Student: The target is a C-type lysozyme inhibitor domain-containing protein from Pseudomonadota: MKKLALAAALLALAACASPTTPGGPRADWRCDGGAAFSMRLTSEGNAEVFAAGQIYHLPGVQAGSGTRYTNGSVEYWEHGDEAMLNGARGGPYTNCRRG

The starting binder is an antibody Fv: VH: QVQLPESGPRLVKPSETLSLTCSVSGESITRLGVSWTWIRQHPGKGLEWIGNIFSGGNTFYSPSLKTRLTISIDTSKNQFYLRLNSATAADTAVYYCARIVLGKNSSGLYYDAIDVWGQGTTVTVSS VL: DIVMTQSPLSLPVTPGEPASISCRSSQSLLESNGYNYLDWYLQKPGQSPQLLIYLGSNRFSGVPDRFSGSGSGTYFTLKISRVEAEDVGVYYCMQITWRRITFGQGTKVEIK

Predicted complex (target, then binder):
Amino acid sequence: MKKLALAAALLALAACASPTTPGGPRADWRCDGGAAFSMRLTSEGNAEVFAAGQIYHLPGVQAGSGTRYTNGSVEYWEHGDEAMLNGARGGPYTNCRRG
Amino acid sequence: QVQLPESGPRLVKPSETLSLTCSVSGESITRLGVSWTWIRQHPGKGLEWIGNIFSGGNTFYSPSLKTRLTISIDTSKNQFYLRLNSATAADTAVYYCARIVLGKNSSGLYYDAIDVWGQGTTVTVSS
Amino acid sequence: DIVMTQSPLSLPVTPGEPASISCRSSQSLLESNGYNYLDWYLQKPGQSPQLLIYLGSNRFSGVPDRFSGSGSGTYFTLKISRVEAEDVGVYYCMQITWRRITFGQGTKVEIK
Repeated sequence: MKKLALAAALLALAACASPTTPGGPRADWRCDGGAAFSMRLTSEGNAEVFAAGQIYHLPGVQAGSGTRYTNGSVEYWEHGDEAMLNGARGGPYTNCRRG
Repeated sequence: QVQLPESGPRLVKPSETLSLTCSVSGESITRLGVSWTWIRQHPGKGLEWIGNIFSGGNTFYSPSLKTRLTISIDTSKNQFYLRLNSATAADTAVYYCARIVLGKNSSGLYYDAIDVWGQGTTVTVSS
Repeated sequence: DIVMTQSPLSLPVTPGEPASISCRSSQSLLESNGYNYLDWYLQKPGQSPQLLIYLGSNRFSGVPDRFSGSGSGTYFTLKISRVEAEDVGVYYCMQITWRRITFGQGTKVEIK
């Protein structure tokens, strides 16, 4: 029930993802416990993360490995085929893999 | 004033589980831009990293300890935990919990560092 | 796994003299963004460790300017321009990546 609503919301968000900050294609992440989120890079180089009905706009920060984005409240960090998302609603988002 | 007191049994028998608690005071354990780590120091030896946990539940473990190791977090108690199964005398050490910060200096440069350490607790594994 | 190797492991000094500690990593710590992800820590006798230097060369807040870090890639140096009695303890280099942290063996600095 919740997964179907989440999947529909993710598809709807992807369809509407360009009103003010057009960007590239969305990447889908599937995590333990059926949790999932999507993200895309904006034309400004920020990460736009959609999780559990919320959109997060995360500036990039330099990192020792991988690619890291945070606004101080929510953090998205990816490395190869792995990612983590901290501070977003609908978690935990653990052991996330590209979908 | 962030403080990270460690607590738990100071004596553990061989084959039993070594269990420690880090109580975070002065901030929420869910604060973004930080993660939590366990580090130990064997008698007369240097620092050895055990593992990390992020507020979202992601963990990363030292490969040498991974098969025996669990690190967990309880956000409602503002605590994180170390559990090391099948203890041996080689696990005798001072155990520290610590905070890894994503810091930002005055020039806007980000860095990762361990900026707050607990006082350390000695655990002896002895028959 | 990234191995961090310090030299020397024991460094007796006279107060007022300089001290120099090296750290070598088995893999480059220089990332494509141009920064070296290498920290230095000091553990004074009976105390928990404390941060001195981050990103190879940046002093942490409150660290005296007699401490300086340099180097790049696989070789790094911590220098103390004039050792004071309060600088005794064990110095560690450390790297941090996405999945793990590795410390050097430590360099014990002591008054001779």

Where do they meet?

Tutor: On target strands carrying R68, E75, W77, E82, M84 and N86, and on loops around V61–S65, G72–V74 and P92–N95. H: and L: mark the binder's heavy and light chains, target residues have no prefix, and numbering is sequential along each chain. Every structure and outcome here is computed, not measured, however plausible it sounds.

Student: The first candidate is L:W98R, in CDR-L3. The tryptophan lies against S65, W77–H79 and E82–M84, and its backbone hydrogen-bonds to S65. Is the variant predicted to bind less or more avidly?

Tutor: Far less avidly, so we keep the start as the working design. No reliable pose emerges. A flexible, charged arginine probably cannot replace a broad ring on this partly nonpolar patch.

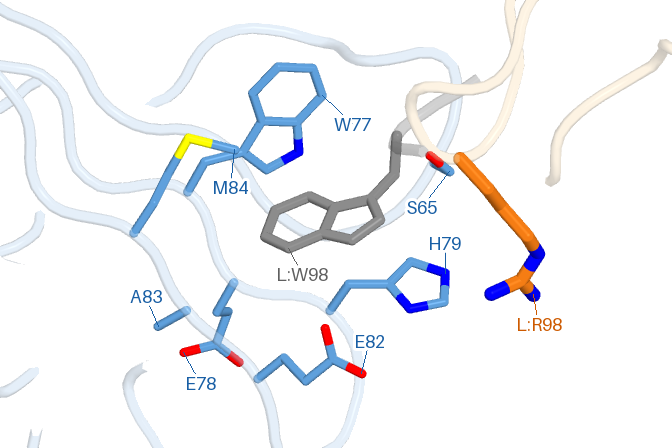
L:W98R overlaid on the earlier pose near W77, E82 and M84, with the old side chain gray, the new one orange and target residues blue. Dashes in these pictures mark polar contacts in a single prediction; the text follows the consensus of the predictions, so the two can differ.

Student: H:L32, in CDR-H1, rests on G72, S73, V74 and N86. Would predicted binding be better or worse after H:L32I?

Tutor: Much better, and it enters the working design. Isoleucine keeps G72, S73 and N86 but leaves V74. Those contacts don't explain the gain; perhaps branching nearer the backbone fits or steadies the loop better.

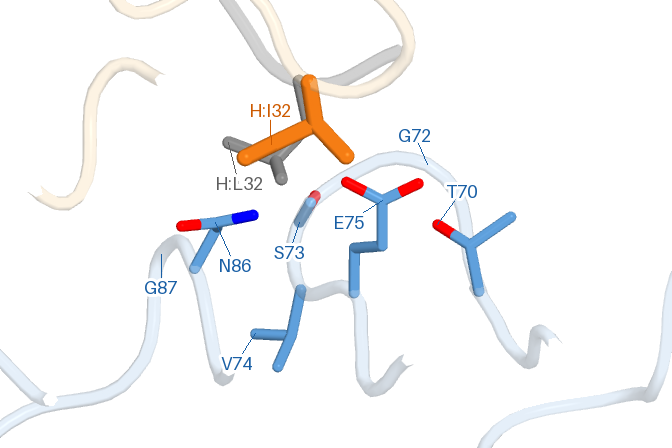
H:L32I beside G72, S73, V74 and N86.

Student: L:T97, in CDR-L3, only grazes S65. Is L:T97D a predicted upgrade?

Tutor: Yes, an upgrade, and it is carried forward. Aspartate also just grazes S65, so the reason is unclear, though a carboxylate is a reasonable neighbor for a serine hydroxyl.

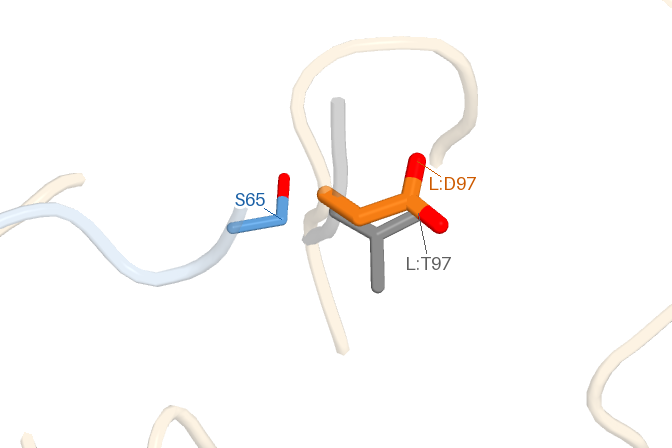
L:T97D beside S65.

Student: L:W98 still bonds to S65 and covers W77, H79 and E82–M84. Weaker or stronger: the modelled binder with L:W98K?

Tutor: Far weaker, again without a trustworthy pose. Lysine, like arginine, could in principle pair with E82, but charge apparently cannot make up for the lost aromatic surface.

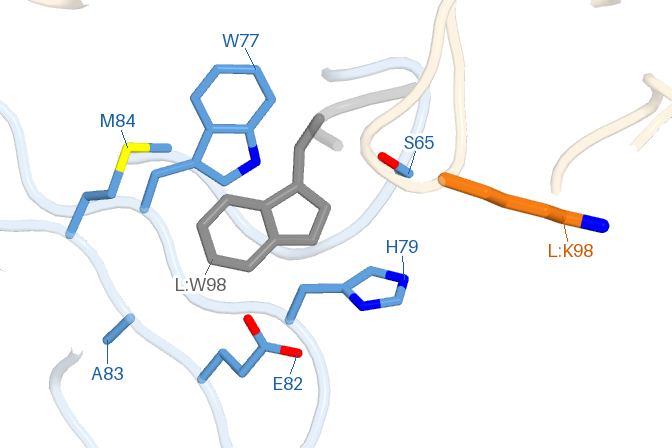
L:W98K overlaid on the earlier pose near W77, H79, E82 and M84.

Student: H:I32 now touches G72, S73, E75 and N86. True or false: H:I32L would favor predicted binding.

Tutor: False; it would strongly disfavor it. Leucine keeps G72 and S73 and regains V74, but misses E75 and N86. The two side chains are isomers, which points to shape rather than greasiness.

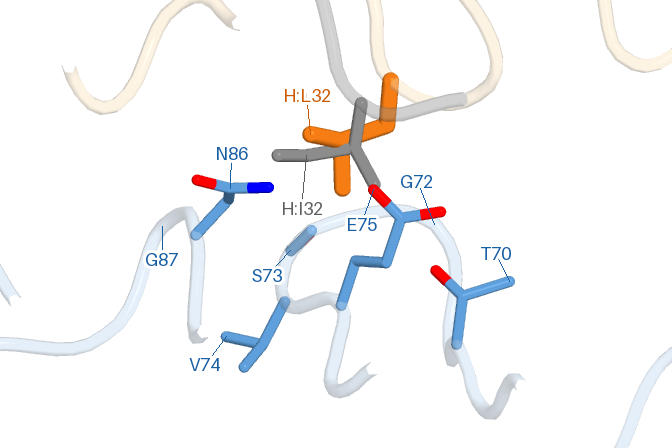
H:I32L among G72, S73, V74, E75 and N86.

Student: L:Y37, in CDR-L1, sits against A63 and G64. Should L:Y37E bind less or more avidly than the working design?

Tutor: About equally, by prediction, so tyrosine stays. Glutamate touches G64 and hydrogen-bonds to its backbone, while L:N33 finds the backbone of Q62. Polar contacts may offset the missing ring.

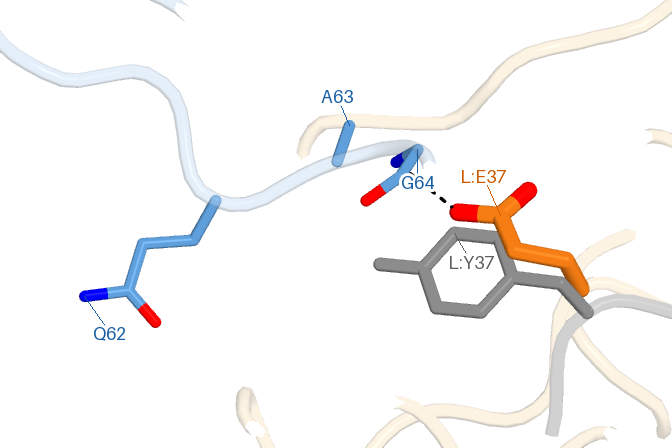
L:Y37E beside Q62, A63 and G64.

Student: H:Y111, in CDR-H3, merely brushes Q62. Better or worse after H:Y111G?

Tutor: Much worse, the prediction says. Glycine makes no lasting contact, and the effects spread: H:L102 moves from R68 to W77, H:Y110 leaves V61, and the salt bridge between H:D112 and R68 disappears. The tyrosine probably braces the loop so its neighbors can reach the target.

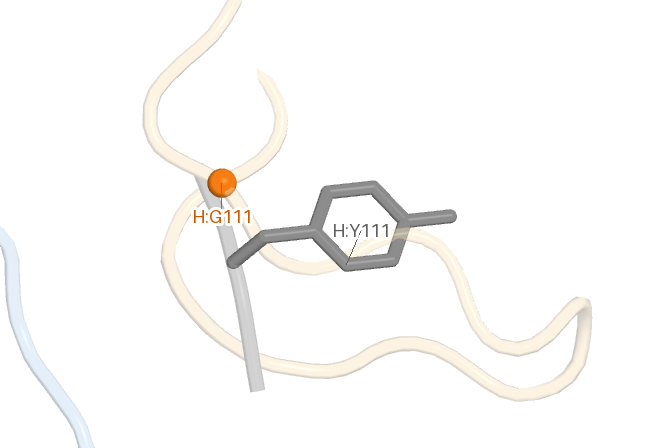
H:Y111G, with no target residue near enough to draw.

Student: H:G33, in CDR-H1, is just within reach of R68 and E75. Is H:G33R an upgrade?

Tutor: No, a predicted downgrade. Arginine settles against T70 without forming a salt bridge to E75. Its bulk, or its positive charge near R68, may be the cost.

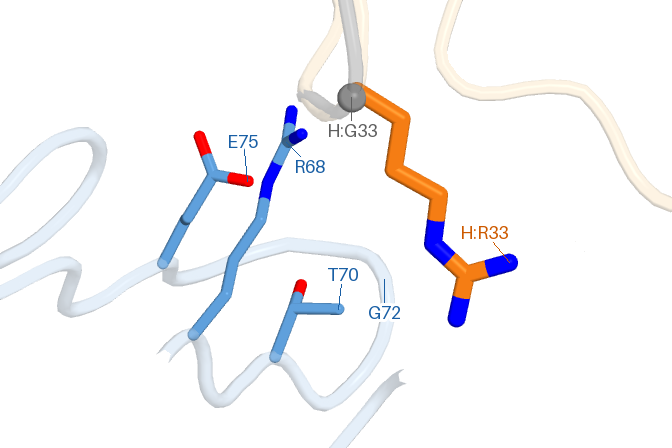
H:G33R near R68, T70 and E75.

Student: L:R99, in CDR-L3, forms a salt bridge with E82. Weaker or stronger with L:R99G?

Tutor: Stronger in the model, and glycine joins the working design. It has no stable contact itself, but L:D97 now hydrogen-bonds to S65, and L:Y37 to Q62. An exposed salt bridge can be worth little, and glycine may let the loop settle more comfortably.

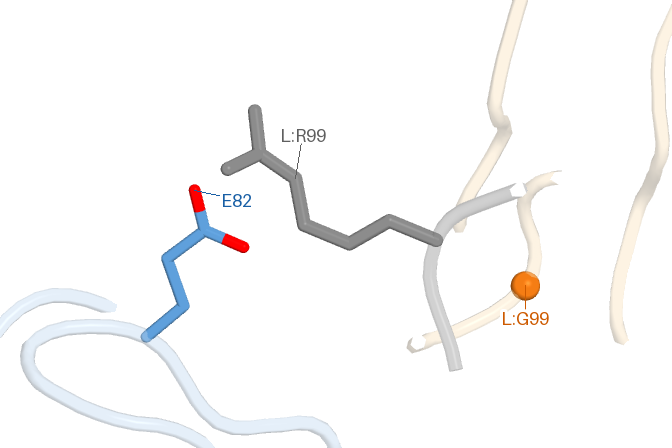
L:R99G near E82.

Student: L:E31, in CDR-L1, leans on G64 and S65. True or false: L:E31H would favor binding.

Tutor: False; predicted binding is essentially unaffected, so it isn't adopted. Histidine touches G64 and hydrogen-bonds to its backbone, and L:D97 gains a bond to the backbone of S65. The negative charge here seems dispensable.

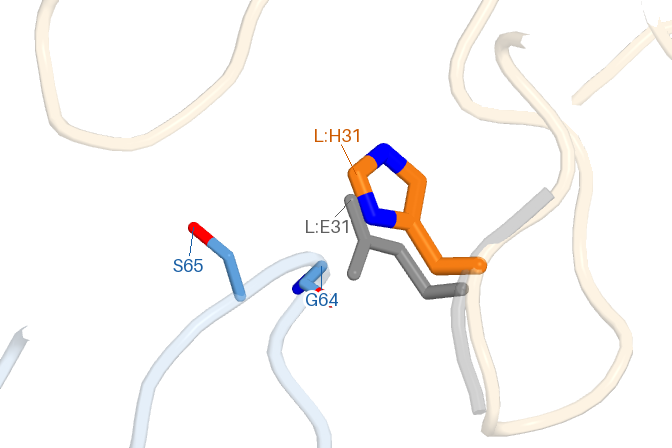
L:E31H beside G64 and S65.

Student: L:Y37 now hydrogen-bonds to Q62 and the backbone of A63, besides resting on A63 and G64. Less or more avid with L:Y37N?

Tutor: The predicted avidity is about equal, and we keep tyrosine. Asparagine only skims G64 and S65. H:Y110 lets go of Q62, but L:N33 shifts there from A63, so this target loop seems to accept alternative partners.

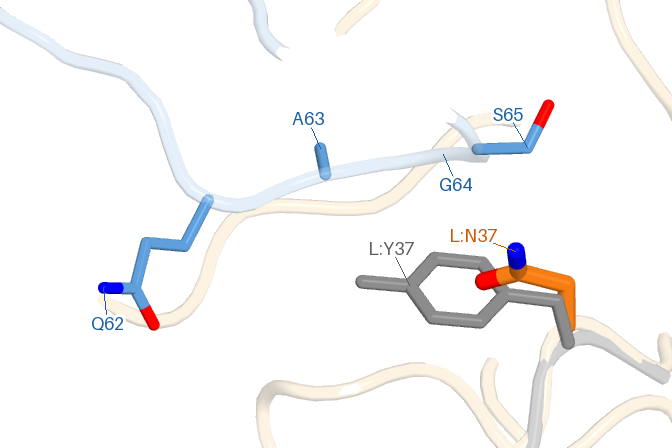
L:Y37N beside Q62, A63, G64 and S65.

Student: L:D97 has its hydrogen bond to S65. Would binding be better or worse after L:D97E?

Tutor: Neither; the model puts it about level, and aspartate remains. Glutamate makes only glancing contact with S65 and H79. The acidic character they share may matter more than that particular bond.

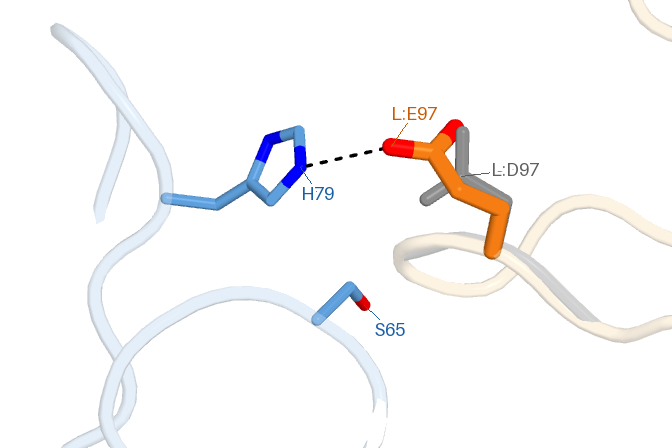
L:D97E near S65 and H79.

Student: Back to H:I32, on G72, S73, E75 and N86. Is H:I32P an upgrade?

Tutor: No, it's a large predicted downgrade. Proline retains only G72 and S73, and H:Y110 loses its packing on Q62, although L:D97 gains contact with S65. The ring probably lacks isoleucine's reach and may distort the backbone.

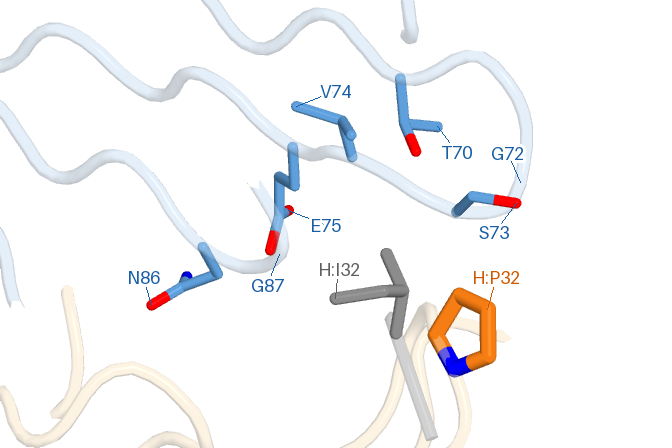
H:I32P among G72, S73, E75 and N86.

Student: H:L109, in CDR-H3, hardly touches Q62. Weaker or stronger with H:L109Q?

Tutor: Neither, as modelled, so leucine stays. Glutamine has no persistent target contact, suggesting that this side chain contributes little.

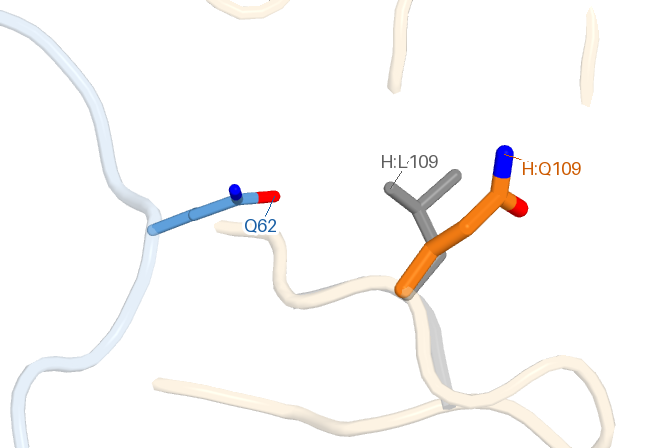
H:L109Q near Q62.

Student: True or false: H:I32Y, replacing the isoleucine on G72, S73, E75 and N86, would favor binding.

Tutor: False; it is predicted to disfavor binding sharply. Tyrosine barely reaches G72, and L:Y37 loses its bond to Q62. The ring is probably too large to sit where isoleucine does.

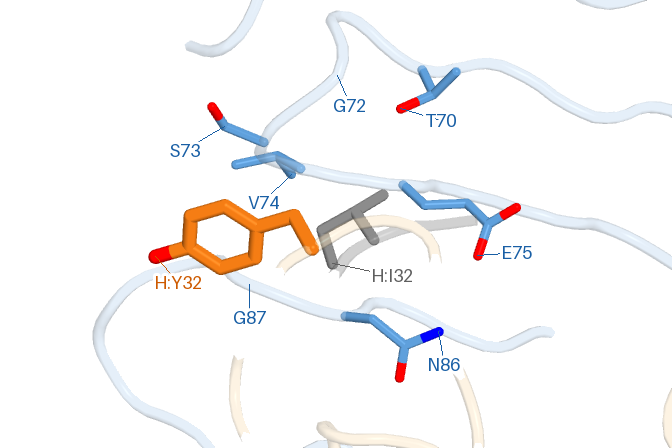
H:I32Y near G72, S73, E75 and N86.

Student: H:F60, in CDR-H2, lies on M84. Does H:F60Y bind less or more avidly?

Tutor: About equally in the prediction, so phenylalanine is retained. Tyrosine lies on M84 too. Aromatic rings pair well with methionine, and the hydroxyl apparently adds little.

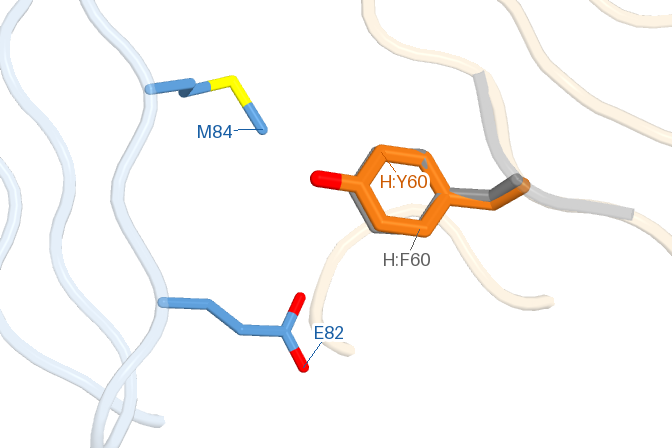
H:F60Y near E82 and M84.

Student: H:F54, also in CDR-H2, contacts both W77 and M84. Better or worse after H:F54L?

Tutor: Worse, according to the model. Leucine holds M84 but loses W77. The backbone hydrogen bond from H:G56 to N86 also goes, as does the contact of L:W98 with A83. The ring seems needed to span this patch and position its neighbors.

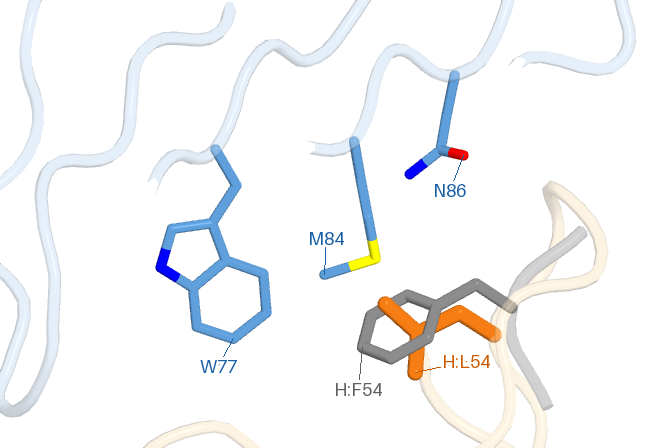
H:F54L beside W77, M84 and N86.

Student: L:E31 still rests on G64 and S65. Is L:E31V an upgrade?

Tutor: No, a predicted sideways move, which we leave out. Valine touches only S65. L:D97 gains contact with S65 and H:L102 with V61, while H:Y110 leaves Q62 and H:I32 leaves E75. These shifts may simply cancel.

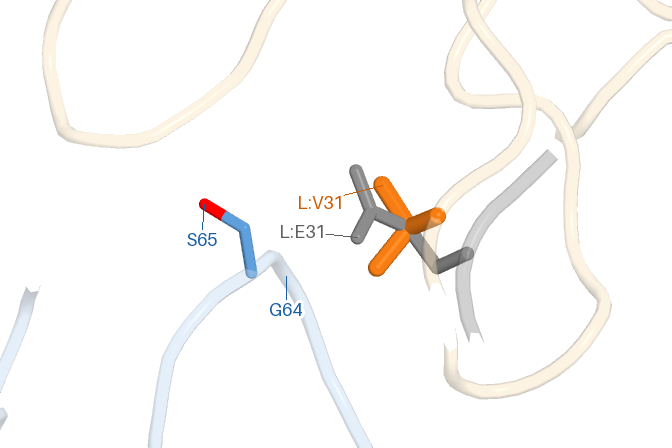
L:E31V beside G64 and S65.

Student: Which design comes out best overall?

Tutor: The one carrying H:L32I, L:T97D and L:R99G. It is predicted to bind far better than the start, with a confidently modelled interface.

Its sequence is: VH: QVQLPESGPRLVKPSETLSLTCSVSGESITRIGVSWTWIRQHPGKGLEWIGNIFSGGNTFYSPSLKTRLTISIDTSKNQFYLRLNSATAADTAVYYCARIVLGKNSSGLYYDAIDVWGQGTTVTVSS VL: DIVMTQSPLSLPVTPGEPASISCRSSQSLLESNGYNYLDWYLQKPGQSPQLLIYLGSNRFSGVPDRFSGSGSGTYFTLKISRVEAEDVGVYYCMQIDWGRITFGQGTKVEIK

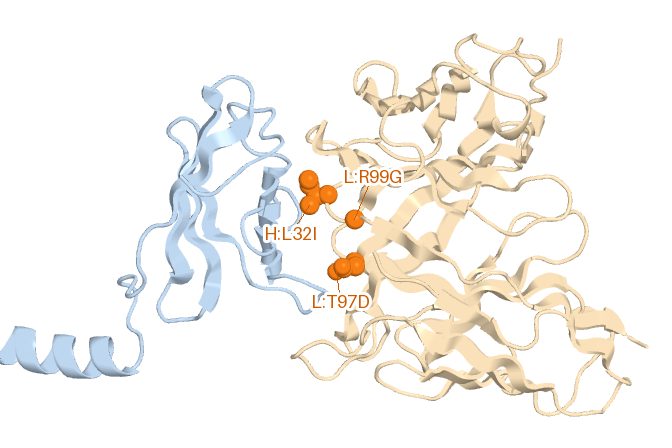
The final complex, with the target pale blue, the binder pale orange and the side chains that differ from the start as orange spheres.

Student: So what does this target want from a binder?

Tutor: The predictions favor aromatic rings over W77 and M84: tryptophan at L:98, phenylalanine at H:54, and phenylalanine or tyrosine at H:60. At H:32 they favor isoleucine, fitted against G72, S73, E75 and N86. H:Y111 is worth keeping, apparently to support CDR-H3 and the salt bridge from H:D112 to R68. An acidic residue suits L:97, and glycine is preferred to arginine at L:99. H:G56 and H:N58 supply hydrogen bonds to N86 and the Y93–N95 backbone, though neither is varied here. L:31, L:37 and H:109, along the Q62–S65 loop, tolerate the substitutions tried without gaining from them.

The predictions argue against arginine or lysine at L:98, leucine, proline or tyrosine at H:32, arginine at H:33, leucine at H:54 and glycine at H:111.